Mutations in an antibody Fv designed against an Actinomycetota DUF4258 domain-containing protein

Target sequence: MPPRPLLFTNHALQRMNERGVTPEDVVSAMRRPAGDPRPGSAGNHVVVGYASGGRLLRVVFASDGESVVTVIWVSS

Starting Fv: VH: QVQLQESGPGLVKPSETLSLTCTVSGGSISGYELSWIRQPPGKGLEWIGYILYFGYTIYNPSLKSRVTISVDTSKKQFSLKLSSVTAADTAVYYCARILFTSPTQPEEIWGQGTMVTVSS VL: QSALTQPASVSGSPGQSITISCTGTSSDIGRSRSVSWYQQHPGKAPKFMIYDVKPASSGVSNRFSGSKSGNTASLTISGLQAEDEADYYCSSEGKNGVDAFGGGTKLTVL

Predicted starting complex, target first:
């Protein structure tokens, strides 16, 4: 699997700012998935994982998995 | 039993590229976070970067322009390349395999480390 | 420079409890629950000891525990033994999603 940088669309950055999500939260959630942590768990464009403070974060990727398109706190 | 072993040249000339390989035995690397860490002699630890599942890379900003981490799943190997090295890059280099399956049950296994000296 | 501040050294006598602090900011330790602690004996690779507040694996003694308050995480070692003499490092999420280590603390058992 070729290495690739973690990128954010302008839409994602806007949502992150509005919702108080940092890039660190996104990385934390990707490192700490709340479901299948194996290849394929994020492969259909969504990862749900534990952000820096332990809240669940939904990270939505573009259809090809290239960039983060938006982020949504999972209800608490 | 999963084991990680670093390998590569122990001596690198200034301005050249440091290149290391980590080989995983007794386990898989698919689905794991794969990391490189270094420790200059007599000094503290420094995370170099991670390659996450699906191939996303996160690099230490202080090294970002010079670092590449890559994976060969079929060989159960991952590598570090650090370009344009100086004496400041002299360190013991460690590799690690990490999985956080929940906030309370991480898997984190380190290699033994390999010394790389940057000298003329 | 390390982003996380640890005392350079601490000491204790066998059987006592000691605490090693790791101080960051609201941007790292203050907002992260993923604080890790590592033990390193001379010439050896670091050993992953604590994830958050609990031993990282069943092979790590329950004499080791972690805690966090505000921007400070702490490692506590109870029933101090000679083999606990080592360097200890904390780690937490840093800026841009890359973990930062503390500067390290040398524990001397008197």
């Amino acid at each position: 699997m070729p290495p690739r940088p973690l990128l954010f669309t302008n839409h994602a950055l806007q949502r992150m700012n509005e919702r108080g999500v940092t890039p660190e939260d996104v990385v934390s959630a990707m490192r700490r998935p709340a479901g299948d942590p194996r290849p394929g768990s994020a492969g259909n464009h969504v990862v749900v994982g534990y952000a820096s403070g332990g809240r669940l974060l939904r990270v939505v990727f573009a259809s090809d998995g290239e960039s983060v398109v938006t982020v949504i706190w999972v209800s608490s | 039993q999963v084991q990680l072993q670093e390998s590569g040249p122990g001596l690198v000339k200034p301005s050249e590229t440091l290149s290391l390989t980590c080989t995983v035995s007794g386990g898989s690397i698919s689905g794991y976070e794969l990391s490189w860490i270094r420790q200059p002699p007599g000094k503290g630890l420094e995370w170099i970067g991670y390659i996450l599942y699906f191939g996303y890379t996160i690099y230490n900003p202080s090294l970002k322009s010079r670092v590449t981490i890559s994976v060969d799943t079929s060989k159960k190997q991952f590598s570090l390349k650090l370009s344009s090295v100086t004496a400041a890059d002299t360190a013991v280099y460690y590799c690690a395999r990490i999985l956080f399956t929940s906030p309370t049950q991480p898997e984190e296994i380190w290699g033994q480390g390999t010394m790389v000296t940057v000298s003329s | 420079q390390s982003a996380l501040t640890q005392p350079a050294s601490v000491s204790g006598s066998p059987g006592q409890s000691i605490t090693i602090s790791c101080t960051g900011t609201s941007s790292d330790i203050g907002r992260s629950r993923s604080v890790s602690w590592y033990q390193q004996h001379p010439g050896k690779a670091p050993k992953f000891m604590i994830y958050d507040v609990k031993p990282a694996s069943s092979g790590v003694s329950n004499r080791f525990s972690g805690s966090k308050s505000g921007n400070t995480a702490s490692l506590t070692i109870s029933g101090l033994q000679a083999e606990d003499e080592a360097d200890y490092y904390c780690s937490s999420e840093g800026k841009n999603g890359v973990d930062a280590f503390g500067g390290g603390t040398k524990l001397t058992v008197l």

The site spans the target's N-terminal loop (Pro3 to Leu6), a helix bearing Glu24, Val27, Met30 and Arg31, the following loop from Arg32, and nearby strands. Initially, CDR-H2 lies along the N-terminal loop, while CDR-H1, CDR-H3 and the light chain gather around Arg31 and Arg32. Numbering is sequential along each chain. Binder residues are marked VH or VL, and unmarked residues belong to the target.

All structures and binding effects are computed, not measured, and may be mistaken. Each candidate is compared with the template, the best design so far.

The first candidate combines VL Glu93Asn and VL Asp99Ile in CDR-L3, where the original acids form salt bridges with Arg32 and Arg31, respectively. It is predicted to bind far more weakly. No reliable pose emerges, plausibly because neutral side chains cannot offset the charge of the adjacent arginines.

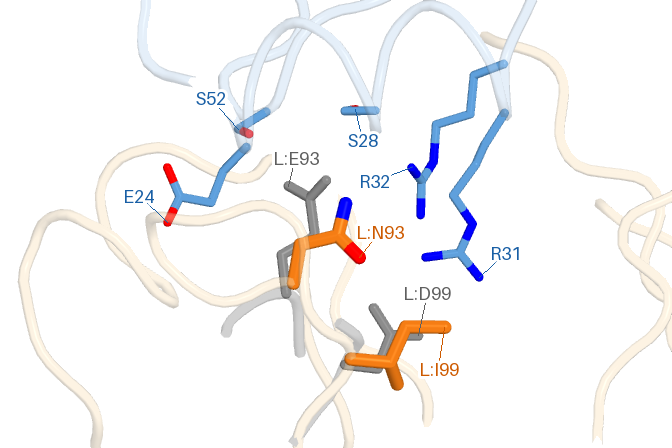
VL Glu93Asn and VL Asp99Ile overlaid on the template's pose near Arg31 and Arg32, with old side chains gray, new ones orange and target residues blue. Each close-up shows one of several predicted models, with close polar atoms joined by dashes; the description keeps to bonds found in a majority of the models.

VH Ser30Val (CDR-H1) and VH Leu99Glu (CDR-H3) replace residues with no lasting target contact. This candidate ranks much worse, and the model cannot place it with confidence. The contacts offer no explanation, although losing the leucine might disturb the shape of CDR-H3.

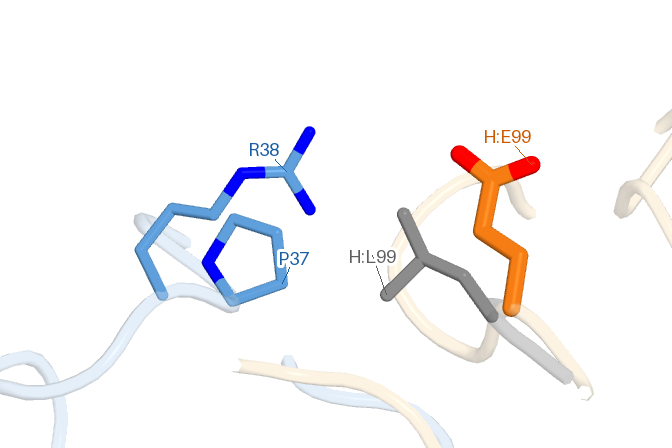
VH Leu99Glu overlaid on the template's pose, with Pro37 and Arg38.

Next, VH Thr101Ser alters a CDR-H3 residue that makes no regular contact, and VL Asn96Thr alters a CDR-L3 residue whose backbone hydrogen-bonds to Glu24. The pair is computed to be unfavorable. VH Ser101 only grazes Pro33, VL Thr96 loses touch with the target, and VH Tyr53 gives up its hydrogen bond to the Met30 backbone. Losing contacts with little in return may account for the decline.

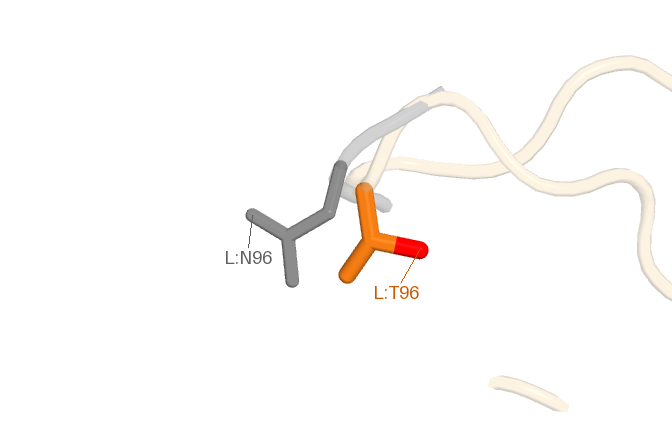
VL Asn96Thr, with the template overlaid on the new pose and no target residue close enough to draw.

The fourth candidate carries VH Tyr53Pro, VH Tyr56Ile and VL Lys95Glu. In CDR-H2, VH Tyr53 packs against Met30 and hydrogen-bonds to its backbone, while VH Tyr56 contacts Arg4, Leu6, Met30, Phe61 and Gly65. VL Lys95 just brushes Glu24. The candidate is expected to be a stronger binder and becomes the template. VH Ile56 still covers Arg4, Leu6 and Met30, whereas VH Pro53 and VL Glu95 hardly touch the target. VH Phe54 now reaches Val47 and VL Glu93 gains a salt bridge with Arg31, although VH Ile58 leaves Leu6 and Val27. Shedding bulky rings may let CDR-H2 settle better, but no single mutation can be credited.

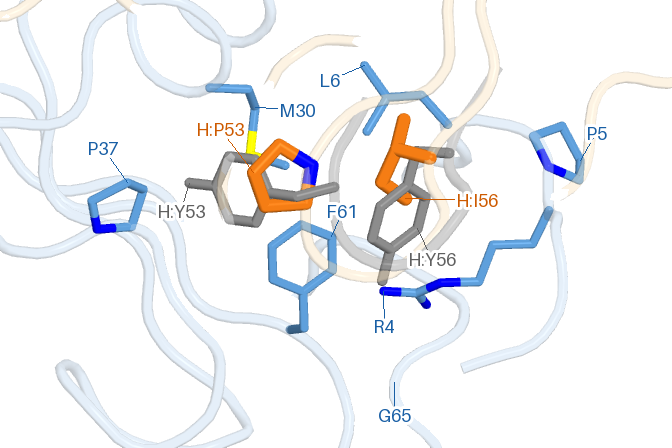
VH Tyr56Ile and VH Tyr53Pro among Arg4, Leu6, Met30, Pro37 and Phe61.

VH Tyr50Phe, VH Pro53Tyr and VH Phe100Ala follow. VH Tyr50, in CDR-H2, lies against Arg31 and hydrogen-bonds to it, VH Pro53 skims Met30 and Pro37, and VH Phe100, in CDR-H3, rests on Arg32. By the model, this candidate is less likely to bind. VH Tyr53 recovers its Met30 contacts, but VH Phe50 lacks the hydrogen-bonding hydroxyl, VH Ala100 scarcely reaches the arginines, and VL Glu93 loses Arg31. Poorer support for the arginines probably outweighs the regained packing.

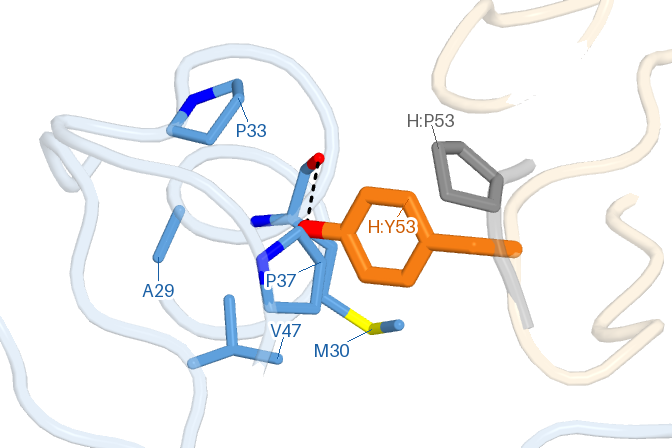
VH Pro53Tyr beside Met30, Pro37 and Val47.

Another candidate joins VH Tyr50Lys with VL Glu93Asp and VL Gly94His. The tyrosine engages Arg31, the glutamate bridges Arg31 and Arg32, and the glycine sits at the edge of Glu24. Predicted binding is far weaker, with no dependable pose. Lysine may repel Arg31, and aspartate, though still acidic, may be too short to reach both arginines.

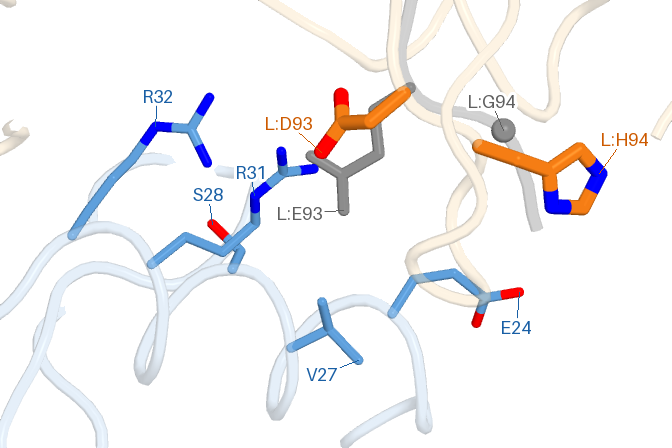
VL Glu93Asp and VL Gly94His overlaid on the template's pose near Glu24, Arg31 and Arg32.

VH Ile56Tyr restores the original ring where isoleucine covers Arg4, Leu6 and Met30. It comes with VL Glu95Arg and VL Gly97Glu, at CDR-L3 positions that only graze the helix. The combination is computed to be strongly unfavorable. VH Tyr56 regains Phe61 and Gly65 and VL Glu97 meets Val27, but VH Tyr50 loses its hydrogen bond to Arg31. A charge pressed against nonpolar Val27 may be costly, though the contacts do not clearly explain so large a drop.

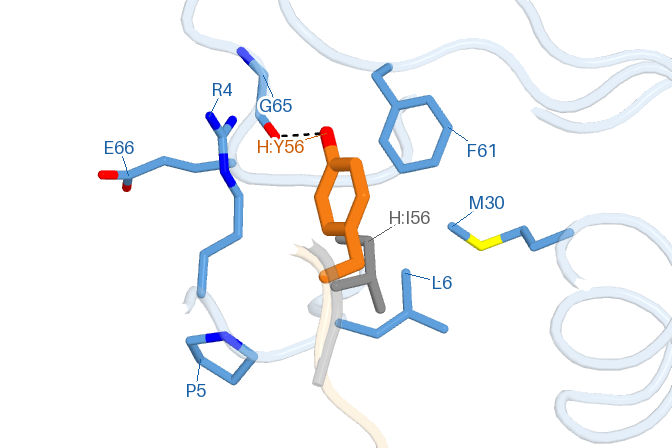
VH Ile56Tyr near Leu6, Met30, Phe61 and Gly65.

The eighth candidate introduces VH Leu52Glu, where the CDR-H2 leucine nestles against Met30 and Arg31, and VL Gly94Glu, where the glycine lightly contacts Glu24. It is expected to be a much weaker binder, and its placement is uncertain. The leucine probably suits the nonpolar parts of those side chains, and an acid beside Glu24 may add repulsion.

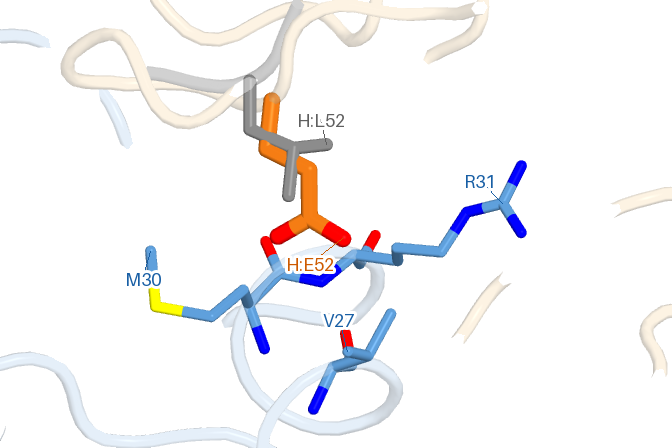
VH Leu52Glu overlaid on the template's pose, with Val27, Met30 and Arg31.

VH Ile51Tyr enlarges a CDR-H2 residue that leans on Pro3, while the framework mutation VL Tyr51Ser shortens one that hydrogen-bonds to Arg32. Together they rank far worse and yield no trustworthy pose. The new ring may crowd the target's N-terminus, and serine is probably too short to reach Arg32.

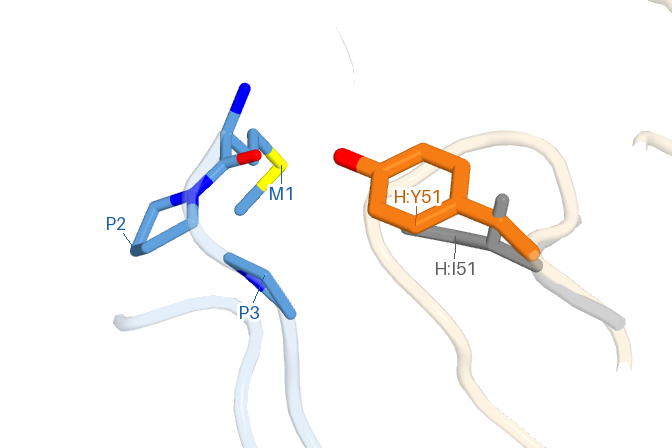
VH Ile51Tyr overlaid on the template's pose beside Met1, Pro2 and Pro3.

Next come VH Glu33His, VH Ile56Val and VL Glu95Leu. VH Glu33, in CDR-H1, forms a salt bridge with Arg31, VH Ile56 covers Arg4, Leu6 and Met30, and VL Glu95 brushes Glu24. The model finds this candidate much less likely to bind. The pose shifts, with VH His33 packing against Arg31 and hydrogen-bonding to its backbone, VH Val56 losing Arg4, and VL Leu95 making no lasting contact. New CDR-H3 contacts with Pro33 and Tyr50 apparently cannot make up for the lost salt bridge and packing.

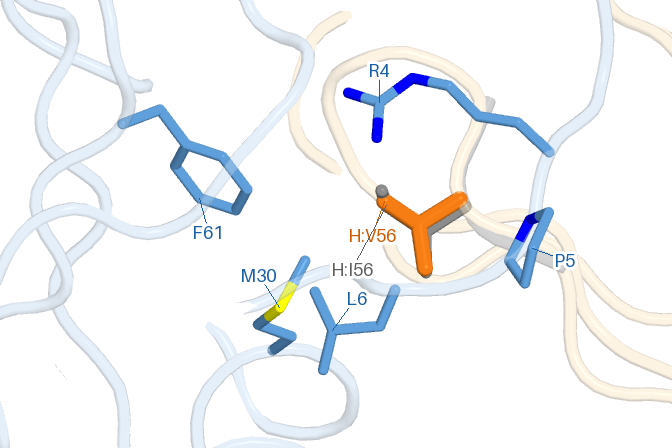
VH Ile56Val with Arg4, Leu6, Met30 and Phe61.

VH Phe54Leu and VH Phe100Ser remove rings that lie on Val47 and Arg32, respectively, and VL Arg31Ile changes a CDR-L1 residue on the fringe of Glu24. This candidate is predicted to bind much more weakly. VH Leu54 keeps the backbone hydrogen bond to Arg4 but loses Val47, VH Ser100 hardly meets the arginines, and VL Ile31 makes no regular contact. The smaller side chains probably leave both patches poorly covered.

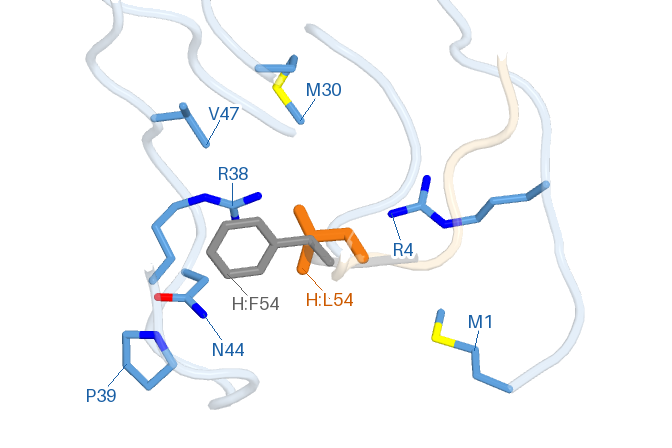
VH Phe54Leu near Arg4, Met30, Pro39 and Val47.

The twelfth candidate pairs VH Phe100Tyr, at the ring resting on Arg32, with VL Asn96Val, at the residue whose backbone hydrogen-bonds to Glu24. It is predicted to bind more tightly and becomes the template. VH Tyr100 lies against both Arg31 and Arg32, and VL Val96 packs against Glu24, while VH Pro103 leaves Tyr50. Aromatic rings pair well with arginine, so broader coverage may help. Valine also keeps a contact that the more polar threonine did not, but the two mutations' effects cannot be separated.

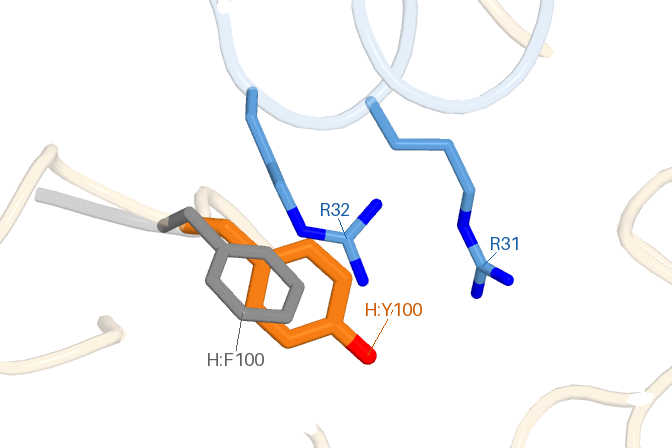
VH Phe100Tyr with Arg31 and Arg32.

VH Leu99Val trims a residue that now packs against Pro33, and VL Glu93Arg reverses the charge that bridges Arg31 and Arg32. The result ranks far worse, without a credible pose. Repulsion among the arginines is a likely cause, consistent with the setbacks that accompany asparagine and aspartate at VL 93, though the shorter valine may contribute.

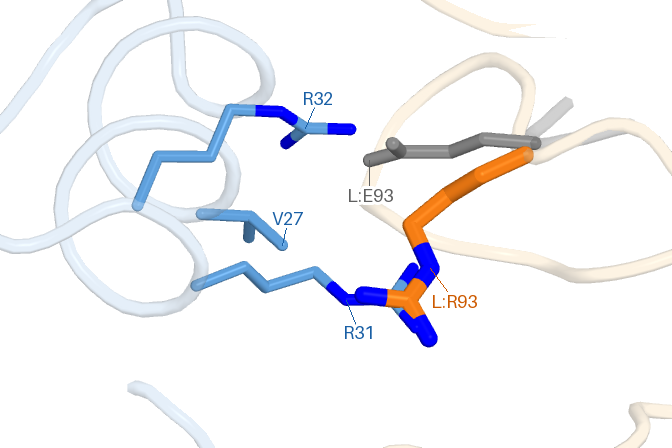
VL Glu93Arg overlaid on the template's pose near Val27, Arg31 and Arg32.

VH Pro53Phe, VH Gly55Ser and VL Asp99Tyr are then combined. The proline grazes Met30, the glycine makes a backbone-to-backbone hydrogen bond with Arg4, and the aspartate pairs with Arg31. A much weaker binder is expected, and no convincing pose is found. As with isoleucine at VL 99, an acid facing Arg31 is lost, and added bulk may also distort the CDR-H2 turn.

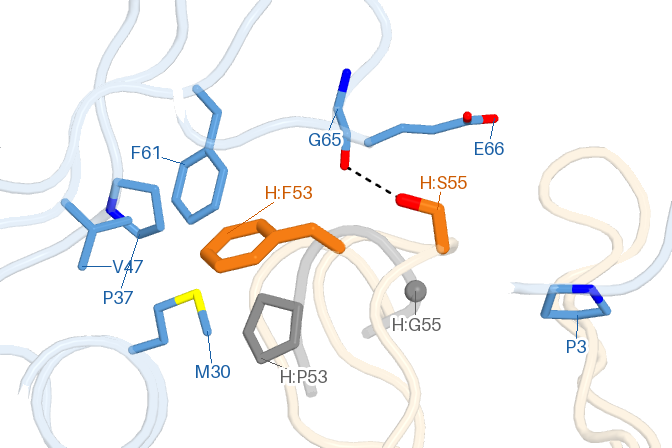
VH Gly55Ser and VH Pro53Phe with Pro3, Met30, Val47 and Phe61.

VH Tyr50Asp replaces the ring that packs against and hydrogen-bonds to Arg31, and VL Gly97Trp enlarges a residue just touching Val27 and Arg31. These mutations are computed to be highly unfavorable, leaving the pose unresolved. Aspartate complements arginine's charge but probably lacks tyrosine's reach and surface, while tryptophan may collide with the helix.

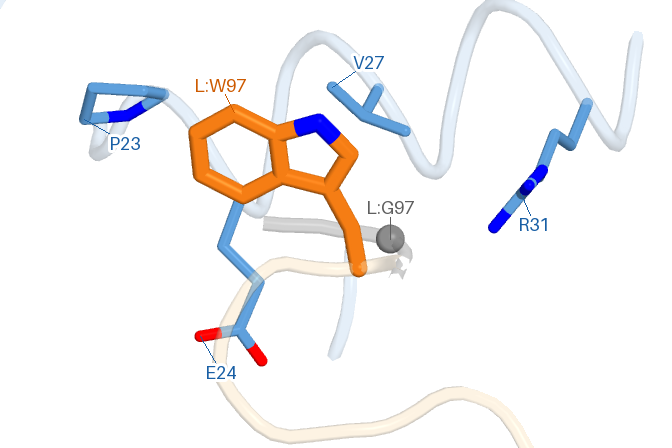
VL Gly97Trp beside Pro23, Glu24, Val27 and Arg31.

The sixteenth candidate carries VH Ile98Gln, VH Tyr100Phe and VL Gly97Glu. The CDR-H3 isoleucine has no persistent target contact, the tyrosine covers both arginines, and the glycine skims Val27 and Arg31. It is far less likely to bind, by the model, which cannot settle on a pose. Earlier templates dock with VH Phe100, so suspicion falls more on glutamine disturbing CDR-H3 or glutamate crowding the helix.

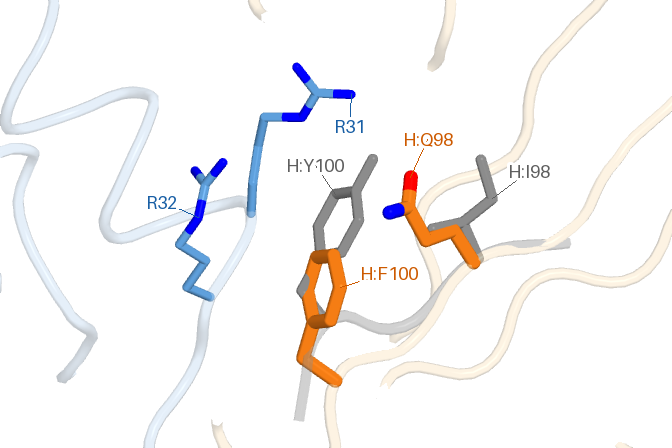
VH Tyr100Phe and VH Ile98Gln overlaid on the template's pose near Arg31 and Arg32.

The best design overall is the twelfth candidate, which carries VH Tyr53Pro, VH Tyr56Ile, VH Phe100Tyr, VL Lys95Glu and VL Asn96Val. It ranks far better than the starting Fv, and its predicted interface is moderately confident.

Final Fv: VH: QVQLQESGPGLVKPSETLSLTCTVSGGSISGYELSWIRQPPGKGLEWIGYILPFGITIYNPSLKSRVTISVDTSKKQFSLKLSSVTAADTAVYYCARILYTSPTQPEEIWGQGTMVTVSS VL: QSALTQPASVSGSPGQSITISCTGTSSDIGRSRSVSWYQQHPGKAPKFMIYDVKPASSGVSNRFSGSKSGNTASLTISGLQAEDEADYYCSSEGEVGVDAFGGGTKLTVL

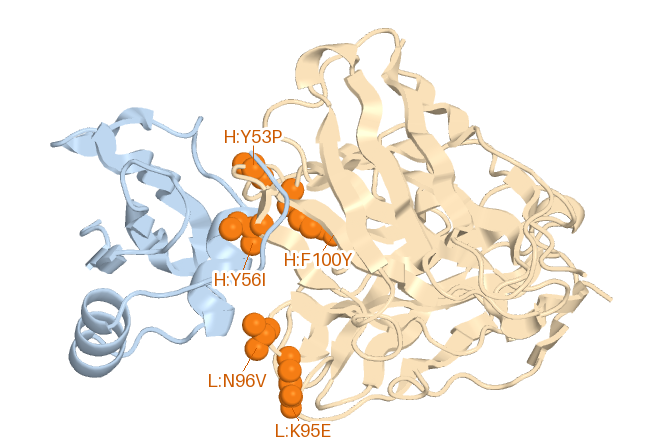
The whole final complex, with the target pale blue, the binder pale orange and side chains that differ from the start as orange spheres.

For this target, the predictions favor surrounding Arg31 and Arg32 with acids and aromatic rings. VH Glu33 and VL Asp99 pair with Arg31, VL Glu93 reaches both arginines, and VH Tyr50 and VH Tyr100 lie against them. Nonpolar VH Leu52, VH Leu99 and VL Val96 pack against Arg31, Pro33 and Glu24, respectively, and VL Arg31 forms a salt bridge with Glu24.

They also favor a compact CDR-H2, with proline at VH 53 and backbone hydrogen bonds to Arg4 from VH Phe54, VH Gly55 and VH Thr57. VH Ile51 meets Pro3, the VH Phe54 ring covers Pro37, His45, Val47 and Phe61, and the medium-sized VH Ile56 fits against Arg4, Leu6 and Phe61.

The predictions argue against removing or shortening the acids near the arginines, placing positive charge against them, shrinking the contacting rings, or enlarging the glycines at VH 55, VL 94 and VL 97. Because every candidate combines mutations, these preferences remain inferences about individual positions.